# Side-chain swaps in a nanobody against a ParB/Sulfiredoxin domain

The target, a ParB/Sulfiredoxin domain-containing protein from Eubacteriales: MILKELPIKELRPNNFYINKDKLEKIRKIYNEDKNPVFPPVLVGVINGEYALIDGHSRTMAAFENGKEFISAQIHPIEEVPGPTKLYLTIHNKSKEMGLESIESLNDRIIPNFEHEILWVNYCDKLLKELQ

The starting nanobody: QVQLVESGGGLVQAGGSLRLSCAASERNSKIAAMGWFRQAPGKEREFVAAISWGGGSTDYADSVKGRFTISRDNNKNTISLQMNSLKPEDTAVYYCAAQPLGDLSESPEKWDHWGQGTQVTVSS

Here is the predicted structure of the unmutated complex.
């Protein structure tokens, strides 16, 4: 595991959406403190690229507040807990969709209810198909 | 298969504190989130708190926010729930849960693995 500051623009999304309700909680923290301290985001390395596995809301809020870098914990993708085949599949699909960085998700911020249907249920279905 | 074992339940007076722990019986690289649910007599199982692997993402039910703190030991597959300022309404069986995805769903049906539960009783 490697801890370092990574350029936000180099973090490829591994999620097609951002949960608006979770993002709003982080936005409120930034309204009160422009330099909040958060745990590092979780990054998996896929074919030499940084895939953002956990921390899309933190990364979006940091980007919105003018940050160029974010604290990350970096792992080979096979060492990241969770279903590796799903992460790899989402990585490829996001590239096909043109989702290159967190900025690509600006128009994909959706309420928790829609996030459950469009993302969580989608991932559950896809995971079953990959097994 | 992941097996989850809760500990730390018991009887406490209102205003008191308890700390619950949950340990996974195996290391399983397929588990990206762990959390706590509770069920009071005659009620449905409800979300309490959840935490991602690495501890970067947490979520809490509104009824416990500010009083309960979830934490995760990165190397032990163990989570804890520090419960402060306990109220009689917190009386329930508390269940540890785990799921393969890192999205911290409040819906019990999204969680694949469950512990047997530990009783928390808060007396007036």

All structures and outcomes here were inferred from computed models of the complex, and none was measured. Numbering runs sequentially along each chain, not by an antibody scheme.

The site combined nonpolar loops and strands with charged helices. The binder's CDR2 laid W53 against target L42, H75 and P81 and hydrogen-bonded to target D54 and R58. CDR3 lay along the target helix carrying E116 to L127, while CDR1 met the backbone of target G82. Each trial was compared with the incumbent, the best design so far.

## Trial 1

S29L + D59F + D103N + S107N produced much looser predicted binding than the starting design. Binder D59 had formed a salt bridge with target K25, which phenylalanine cannot do, and D103 had hydrogen-bonded to target W119. S29 had bonded through its backbone, and S107 had only grazed target E116. The variant had no reliable pose, so the cause remained open.

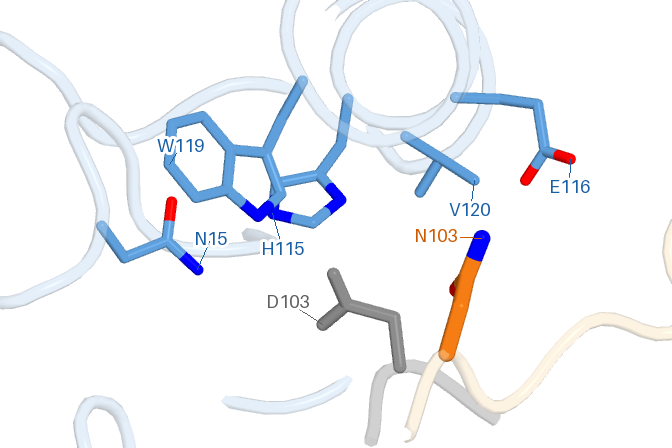
D103N overlaid on the earlier pose near target H115, E116, W119 and V120, with the old side chain gray, the new one orange and target residues blue. Here and below, any dashes link polar atoms that lie close in one sampled model; some don't hold up in repeat predictions, and the text doesn't count them.

## Trial 2

Our calculations indicated that W53Q + G55Y + P100I + L101W strongly disfavored complex formation. Glutamine replaced the broad ring that had covered target L42, H75 and P81, a plausible cost. The other swaps added bulk near target P39, L127 and C123, respectively. Without a trustworthy pose, these effects could not be separated.

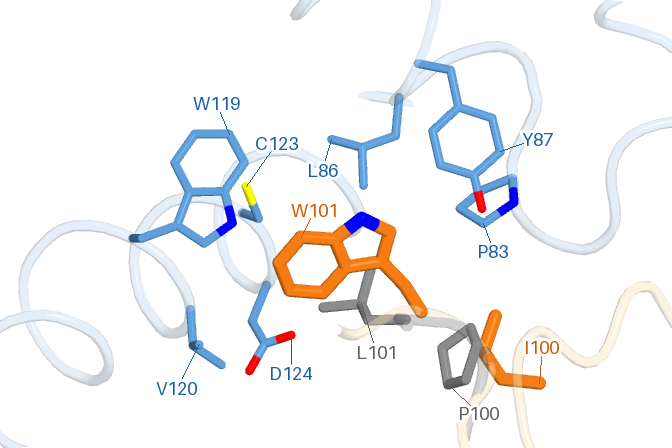
L101W and P100I with target P83, L86, W119 and C123.

## Trial 3

Predicted binding after S57F + P100Y + D103I + L104Y was far worse than the incumbent's. Binder S57 had hydrogen-bonded to target D54 and R58, and D103 to target W119; neither replacement side chain could do so. Tyrosines also arrived near target L127 and K22. No dependable complex emerged.

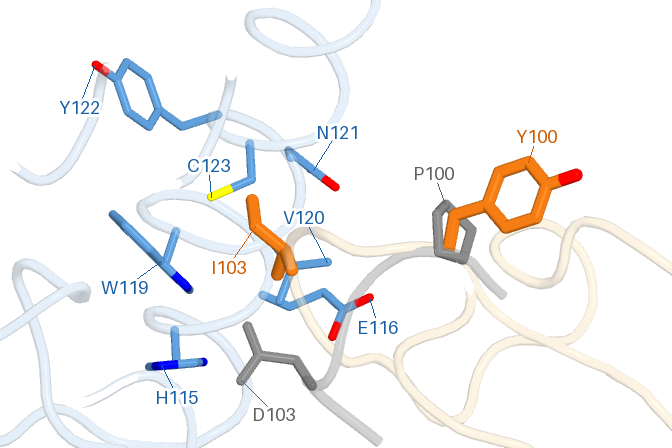
D103I and P100Y overlaid on the earlier pose near target W119, V120 and C123.

## Trial 4

S52T + G102Y produced much looser modelled binding. Threonine kept the kind of hydroxyl through which binder S52 had bonded to target D54, and G102 in CDR3 had made no steady contact. The old contacts therefore did not explain the loss, and the variant's placement was uncertain.

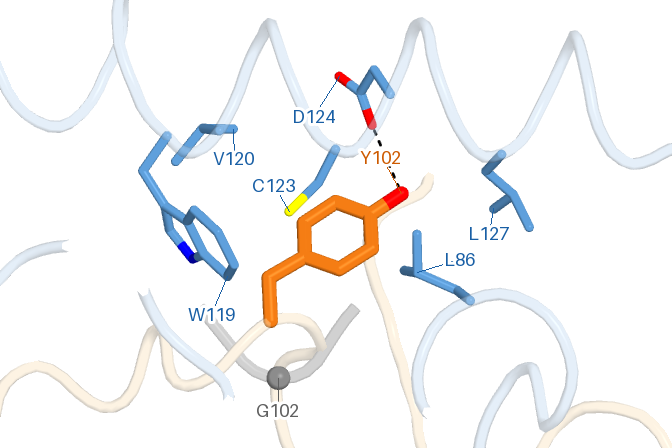
G102Y with target L86, W119, V120 and C123.

## Trial 5

Our calculations indicated that K30S + G102Y + D103S + D112V strongly favored complex formation, and this design became the incumbent. Where glycine had offered no side chain, binder Y102 packed against target L42, I53, D54, V80 and Y87 and hydrogen-bonded to the backbone of target P81. Tyrosine suits such a site, providing a ring for nonpolar surfaces and a hydroxyl for a polar partner.

Binder S103 only brushed target H115, W119 and V120, giving up the aspartate's hydrogen bond. S30 remained marginal and V112 made no steady contact, while binder P100 replaced L101 against target P83. The tyrosine was the most visible gain, but it had fared badly in trial 4, so its benefit apparently depended on the accompanying residues.

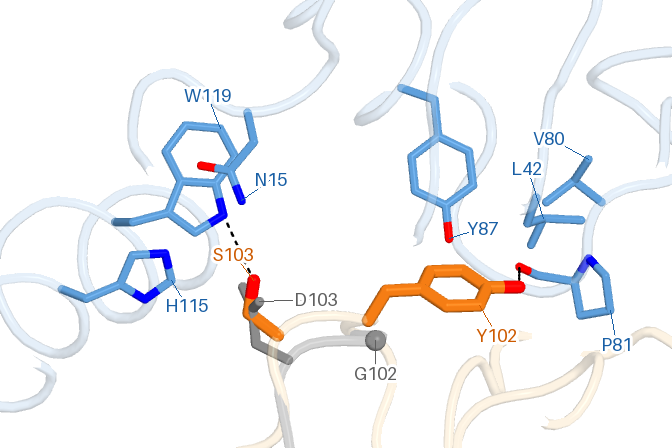
G102Y and D103S with target L42, V80, P81, Y87 and W119.

## Trial 6

Predicted binding after G55R + S57M was far worse than the incumbent's. Methionine removed the hydroxyl that had bonded to target D54, and arginine put a long, charged chain into CDR2 near target P39. Either might have unsettled the loop; the model could not place the binder with confidence.

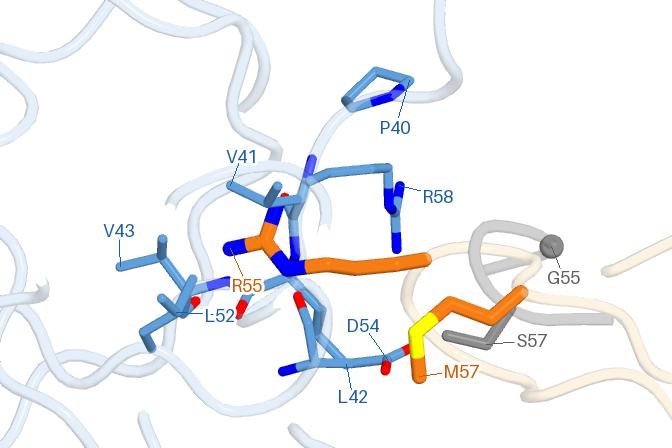
G55R and S57M overlaid on the earlier pose near target P40, L42, D54 and R58.

## Trial 7

I31D + G54W produced much looser predicted binding. Binder G54 had only skimmed target Q73, whereas W54 made a backbone hydrogen bond to it and packed against target L42, H75 and P81. However, binder W53 lost L42 and H75, suggesting that the new ring displaced its neighbor. In CDR1, D31 lost the isoleucine's light touch on target P81 and G82.

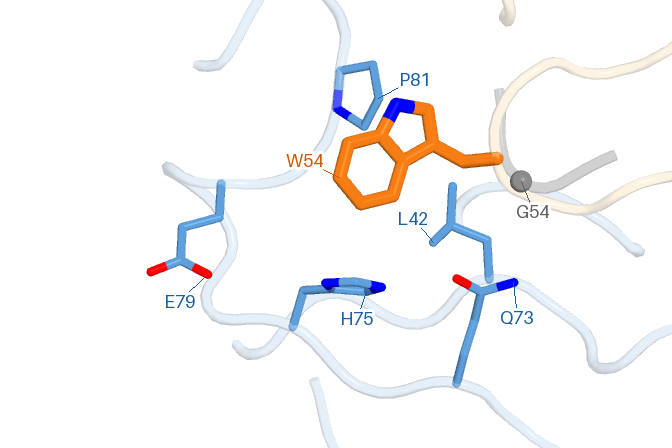
G54W with target L42, Q73, H75 and P81.

## Trial 8

Our calculations indicated that S52T + P100L favored complex formation, and both swaps were carried into a new incumbent. Binder T52 kept the hydrogen bond to target D54 and also packed against it, plausibly through its extra methyl group. L100 traded the proline's packing on target P83 and L127 for lighter contact with these and with G82 and Y87, so its contacts showed no clear benefit.

The design now contained both swaps from trial 4. A pair that had fared poorly in one background was thus accommodated in another.

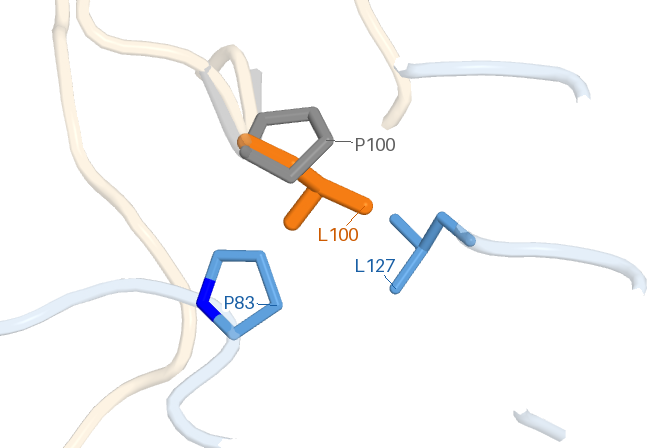
P100L with target P83 and L127.

## Trial 9

Predicted binding after A32T + G54P was far worse than the incumbent's. Binder T32 firmed up a slight contact with target P81, P54 packed against target L42 and P81 and bonded through its backbone to Q73, and binder Y60 gained a backbone bond to target K25. Yet binder W53 lost its packing on L42, H75 and P81. As in trial 7, replacing G54 coincided with displacement of this ring, which the new contacts apparently could not offset.

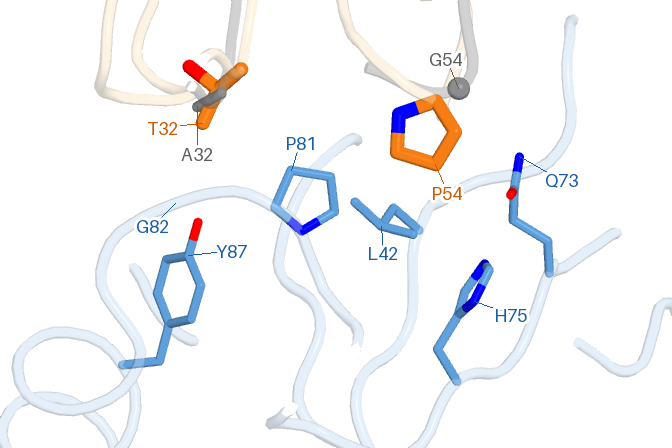
G54P and A32T with target L42, Q73, H75 and P81.

## Trial 10

S30Y + T52R + Y102W + S103I produced much looser modelled binding, with no reliable pose. Every swap added bulk, including S30Y at the edge of the site near target G82. The others removed hydroxyls from binder residues that had bonded to target D54, P81 and, in this incumbent, W119. Arginine might have paired with the acidic D54, but any such benefit was not apparent.

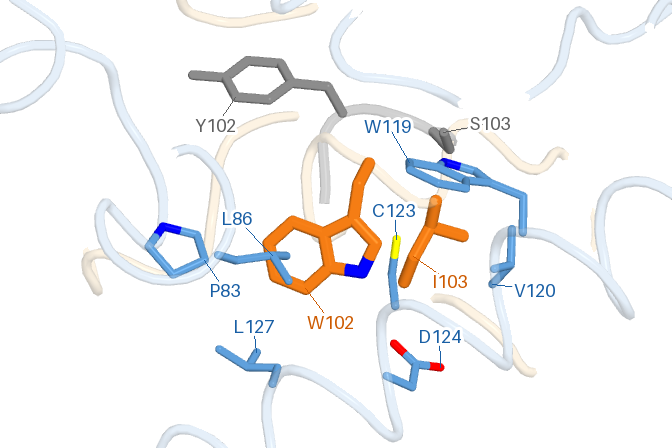
Y102W and S103I with target P83, L86, W119 and V120.

## Trial 11

Our calculations indicated that D59Q + S105Y strongly disfavored complex formation. By now binder D59 only grazed target K22 and K25, whereas S105 hydrogen-bonded to target E116. Tyrosine holds its hydroxyl much farther from the backbone and may have been unable to keep that bond, although the pose was too uncertain to tell.

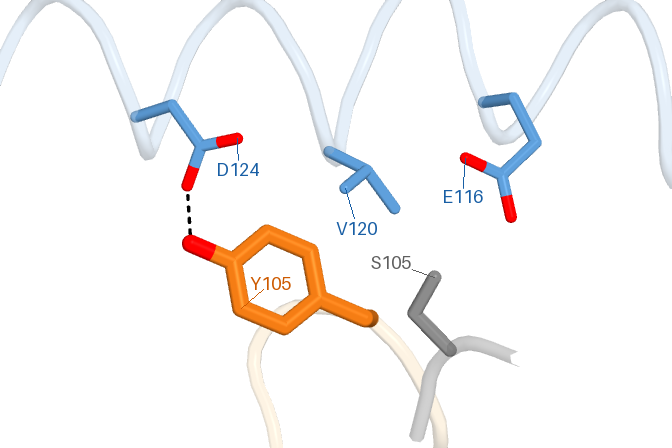
S105Y with target E116, V120 and D124.

## Trial 12

Predicted binding after I31A + G55F + L100Y + Y102F was worse than the incumbent's. Binder F102 preserved the ring's packing but, lacking a hydroxyl, lost the bond to target P81. F55 gained packing on target L3, P40 and Q73, while A31 and Y100 made only slight contacts. Binder S29, G56 and S103 also lost their hydrogen bonds to target G82, R58 and W119. The added nonpolar contact seemed insufficient to repay these polar losses.

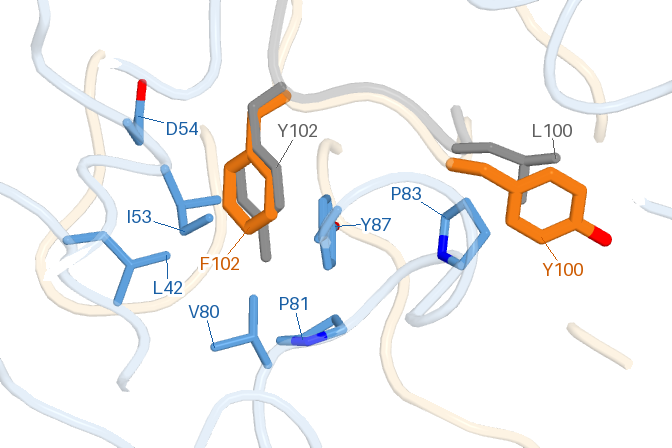
Y102F and L100Y with target L42, V80, P81, P83 and Y87.

## Trial 13

A32E + Y102I + S103W + K110Y produced much looser predicted binding. Binder K110 had packed on target V120, hydrogen-bonded to N121 and formed a salt bridge with D124, a charge pairing that tyrosine cannot supply. The binder also lost the ring at 102 and the small hydroxyl side chain at 103, and gained a charge near target P81. No credible pose was available to apportion the cost.

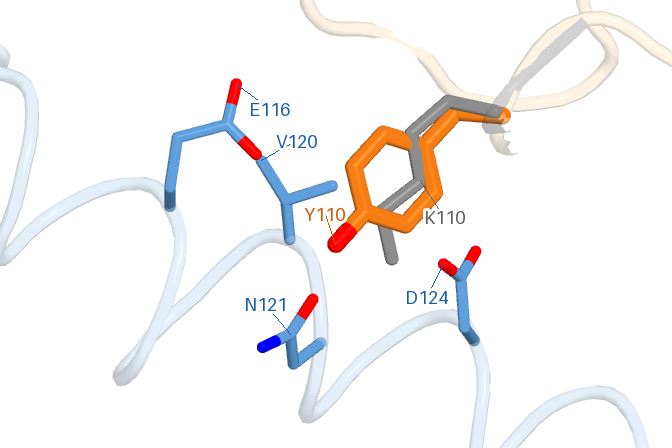
K110Y overlaid on the earlier pose near target V120, N121 and D124.

## Trial 14

Our calculations indicated that A32Y + S57H + L100N + Y102I strongly disfavored complex formation. Isoleucine is nonpolar but lacks the reach and hydroxyl that binder Y102 had used. Rings replaced small side chains beside target P81 and D54, and a polar amide replaced leucine near target P83 and L127. The resulting arrangement was unresolved.

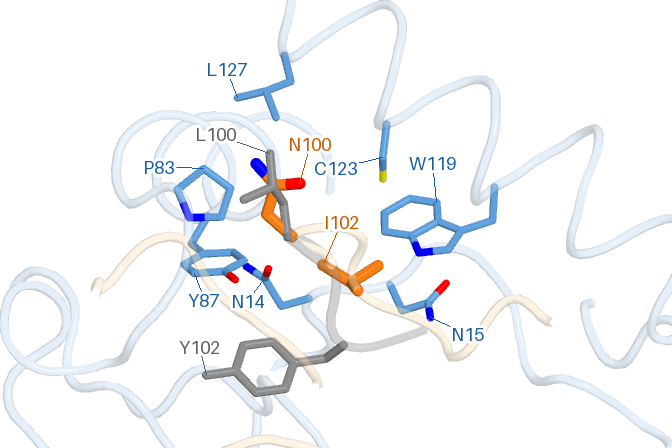
Y102I and L100N overlaid on the earlier pose near target P83, Y87 and L127.

## Trial 15

Predicted binding after S29T + S57A + S103N + S105I was far worse than the incumbent's, and no convincing pose was found. Binder S29 had bonded through its backbone, which threonine could in principle still do. The other serines had bonded to target D54 and R58, W119, and E116, respectively. Alanine and isoleucine side chains cannot hydrogen-bond, and asparagine does so with different geometry.

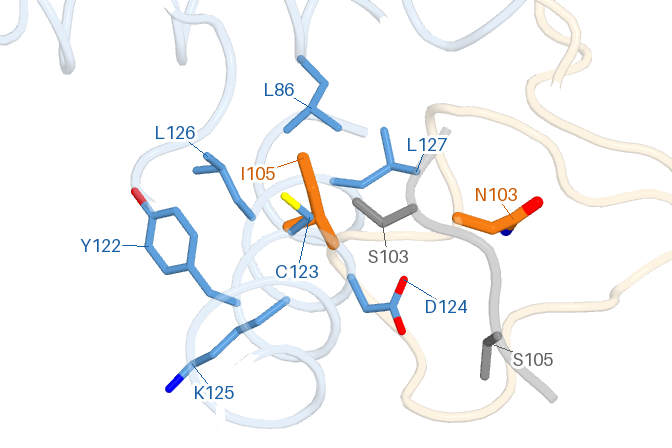
S103N and S105I overlaid on the earlier pose near target Y122, C123 and D124.

## Trial 16

G55S + D59I + L100W + Y102N produced much looser modelled binding. Asparagine could offer a hydrogen bond but little of the surface that binder Y102 had pressed against target L42, I53 and V80. The other swaps altered positions with only faint contacts. Loss of the ring was a plausible cause, unconfirmed without a dependable pose.

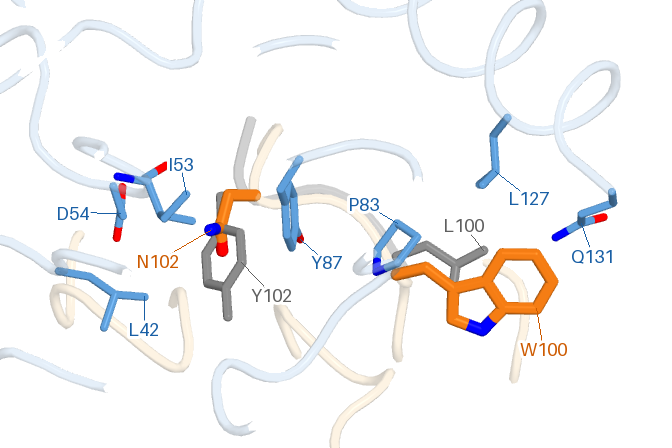
Y102N and L100W overlaid on the earlier pose near target L42, I53, P83 and Y87.

## Trial 17

Our calculations indicated that L100Y + S103G strongly disfavored complex formation. Binder Y100 packed on target L127, which leucine had only brushed, but G103 lost the serine's hydrogen bond to target W119. In CDR2, binder W53 also lost its packing on target L42, H75 and P81. This suggested that changes in CDR3 could disturb the seating of another loop.

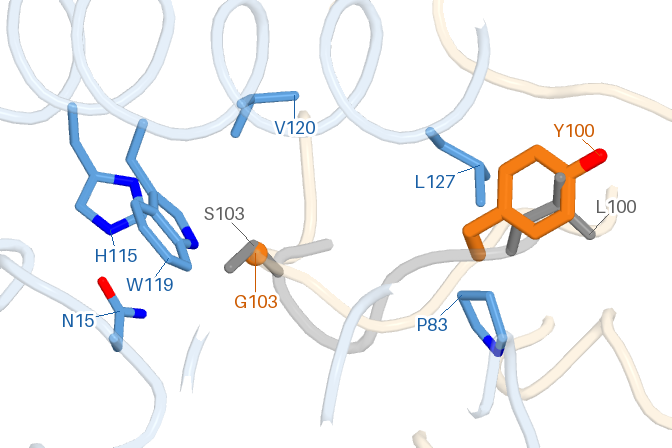
L100Y and S103G with target P83, W119, V120 and L127.

## Trial 18

Predicted binding after G54A + K110E was far worse than the incumbent's. Glutamate replaced the salt bridge to target D124 with a likely repulsion, and alanine replaced the flexible glycine beside binder W53. Either could have contributed, and the model did not settle on a pose.

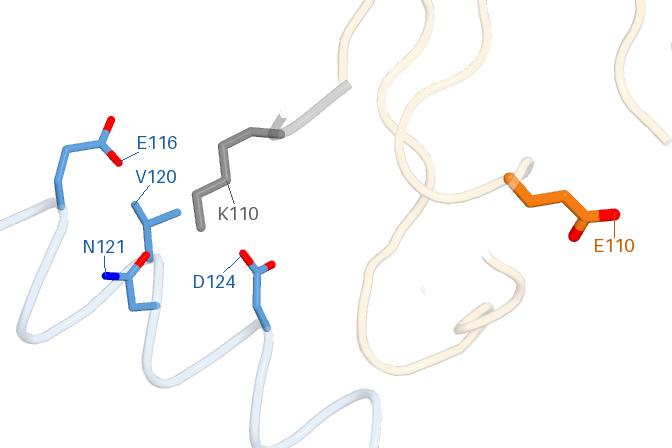
K110E overlaid on the earlier pose near target E116, V120, N121 and D124.

## What the target wants from a binder

The best design came from trial 8 and carried K30S + S52T + P100L + G102Y + D103S + D112V. It had a confidently modelled interface and far better predicted binding than the start.

Its sequence: QVQLVESGGGLVQAGGSLRLSCAASERNSSIAAMGWFRQAPGKEREFVAAITWGGGSTDYADSVKGRFTISRDNNKNTISLQMNSLKPEDTAVYYCAAQLLYSLSESPEKWVHWGQGTQVTVSS

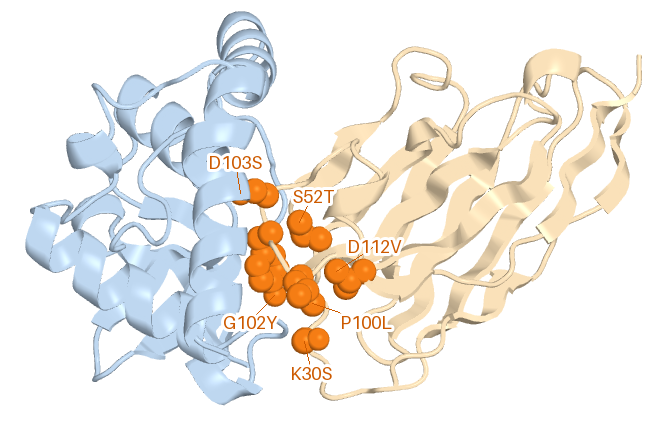
The final complex, with the target pale blue, the binder pale orange and the side chains that differ from the start as orange spheres.

The predictions favored two aromatic anchors on the binder: W53 against target L42, H75 and P81, and Y102 among target L42, I53, V80 and Y87, with a hydrogen bond to the P81 backbone. Around them they favored small hydroxyl side chains, with T52 and S57 at target D54, S57 also at R58, S103 at W119 and S105 at E116. Binder K110 supplied a positive charge for target D124, L101 covered target C123, and the backbones of S29 and G56 bonded to target G82 and R58.

The predictions disfavored designs that replaced binder G54, stripped those hydroxyls, exchanged Y102 or removed the charge at 110. New contacts did not compensate when W53 was displaced. Because every trial combined swaps, these preferences describe residues in context, and none was established for a single position alone.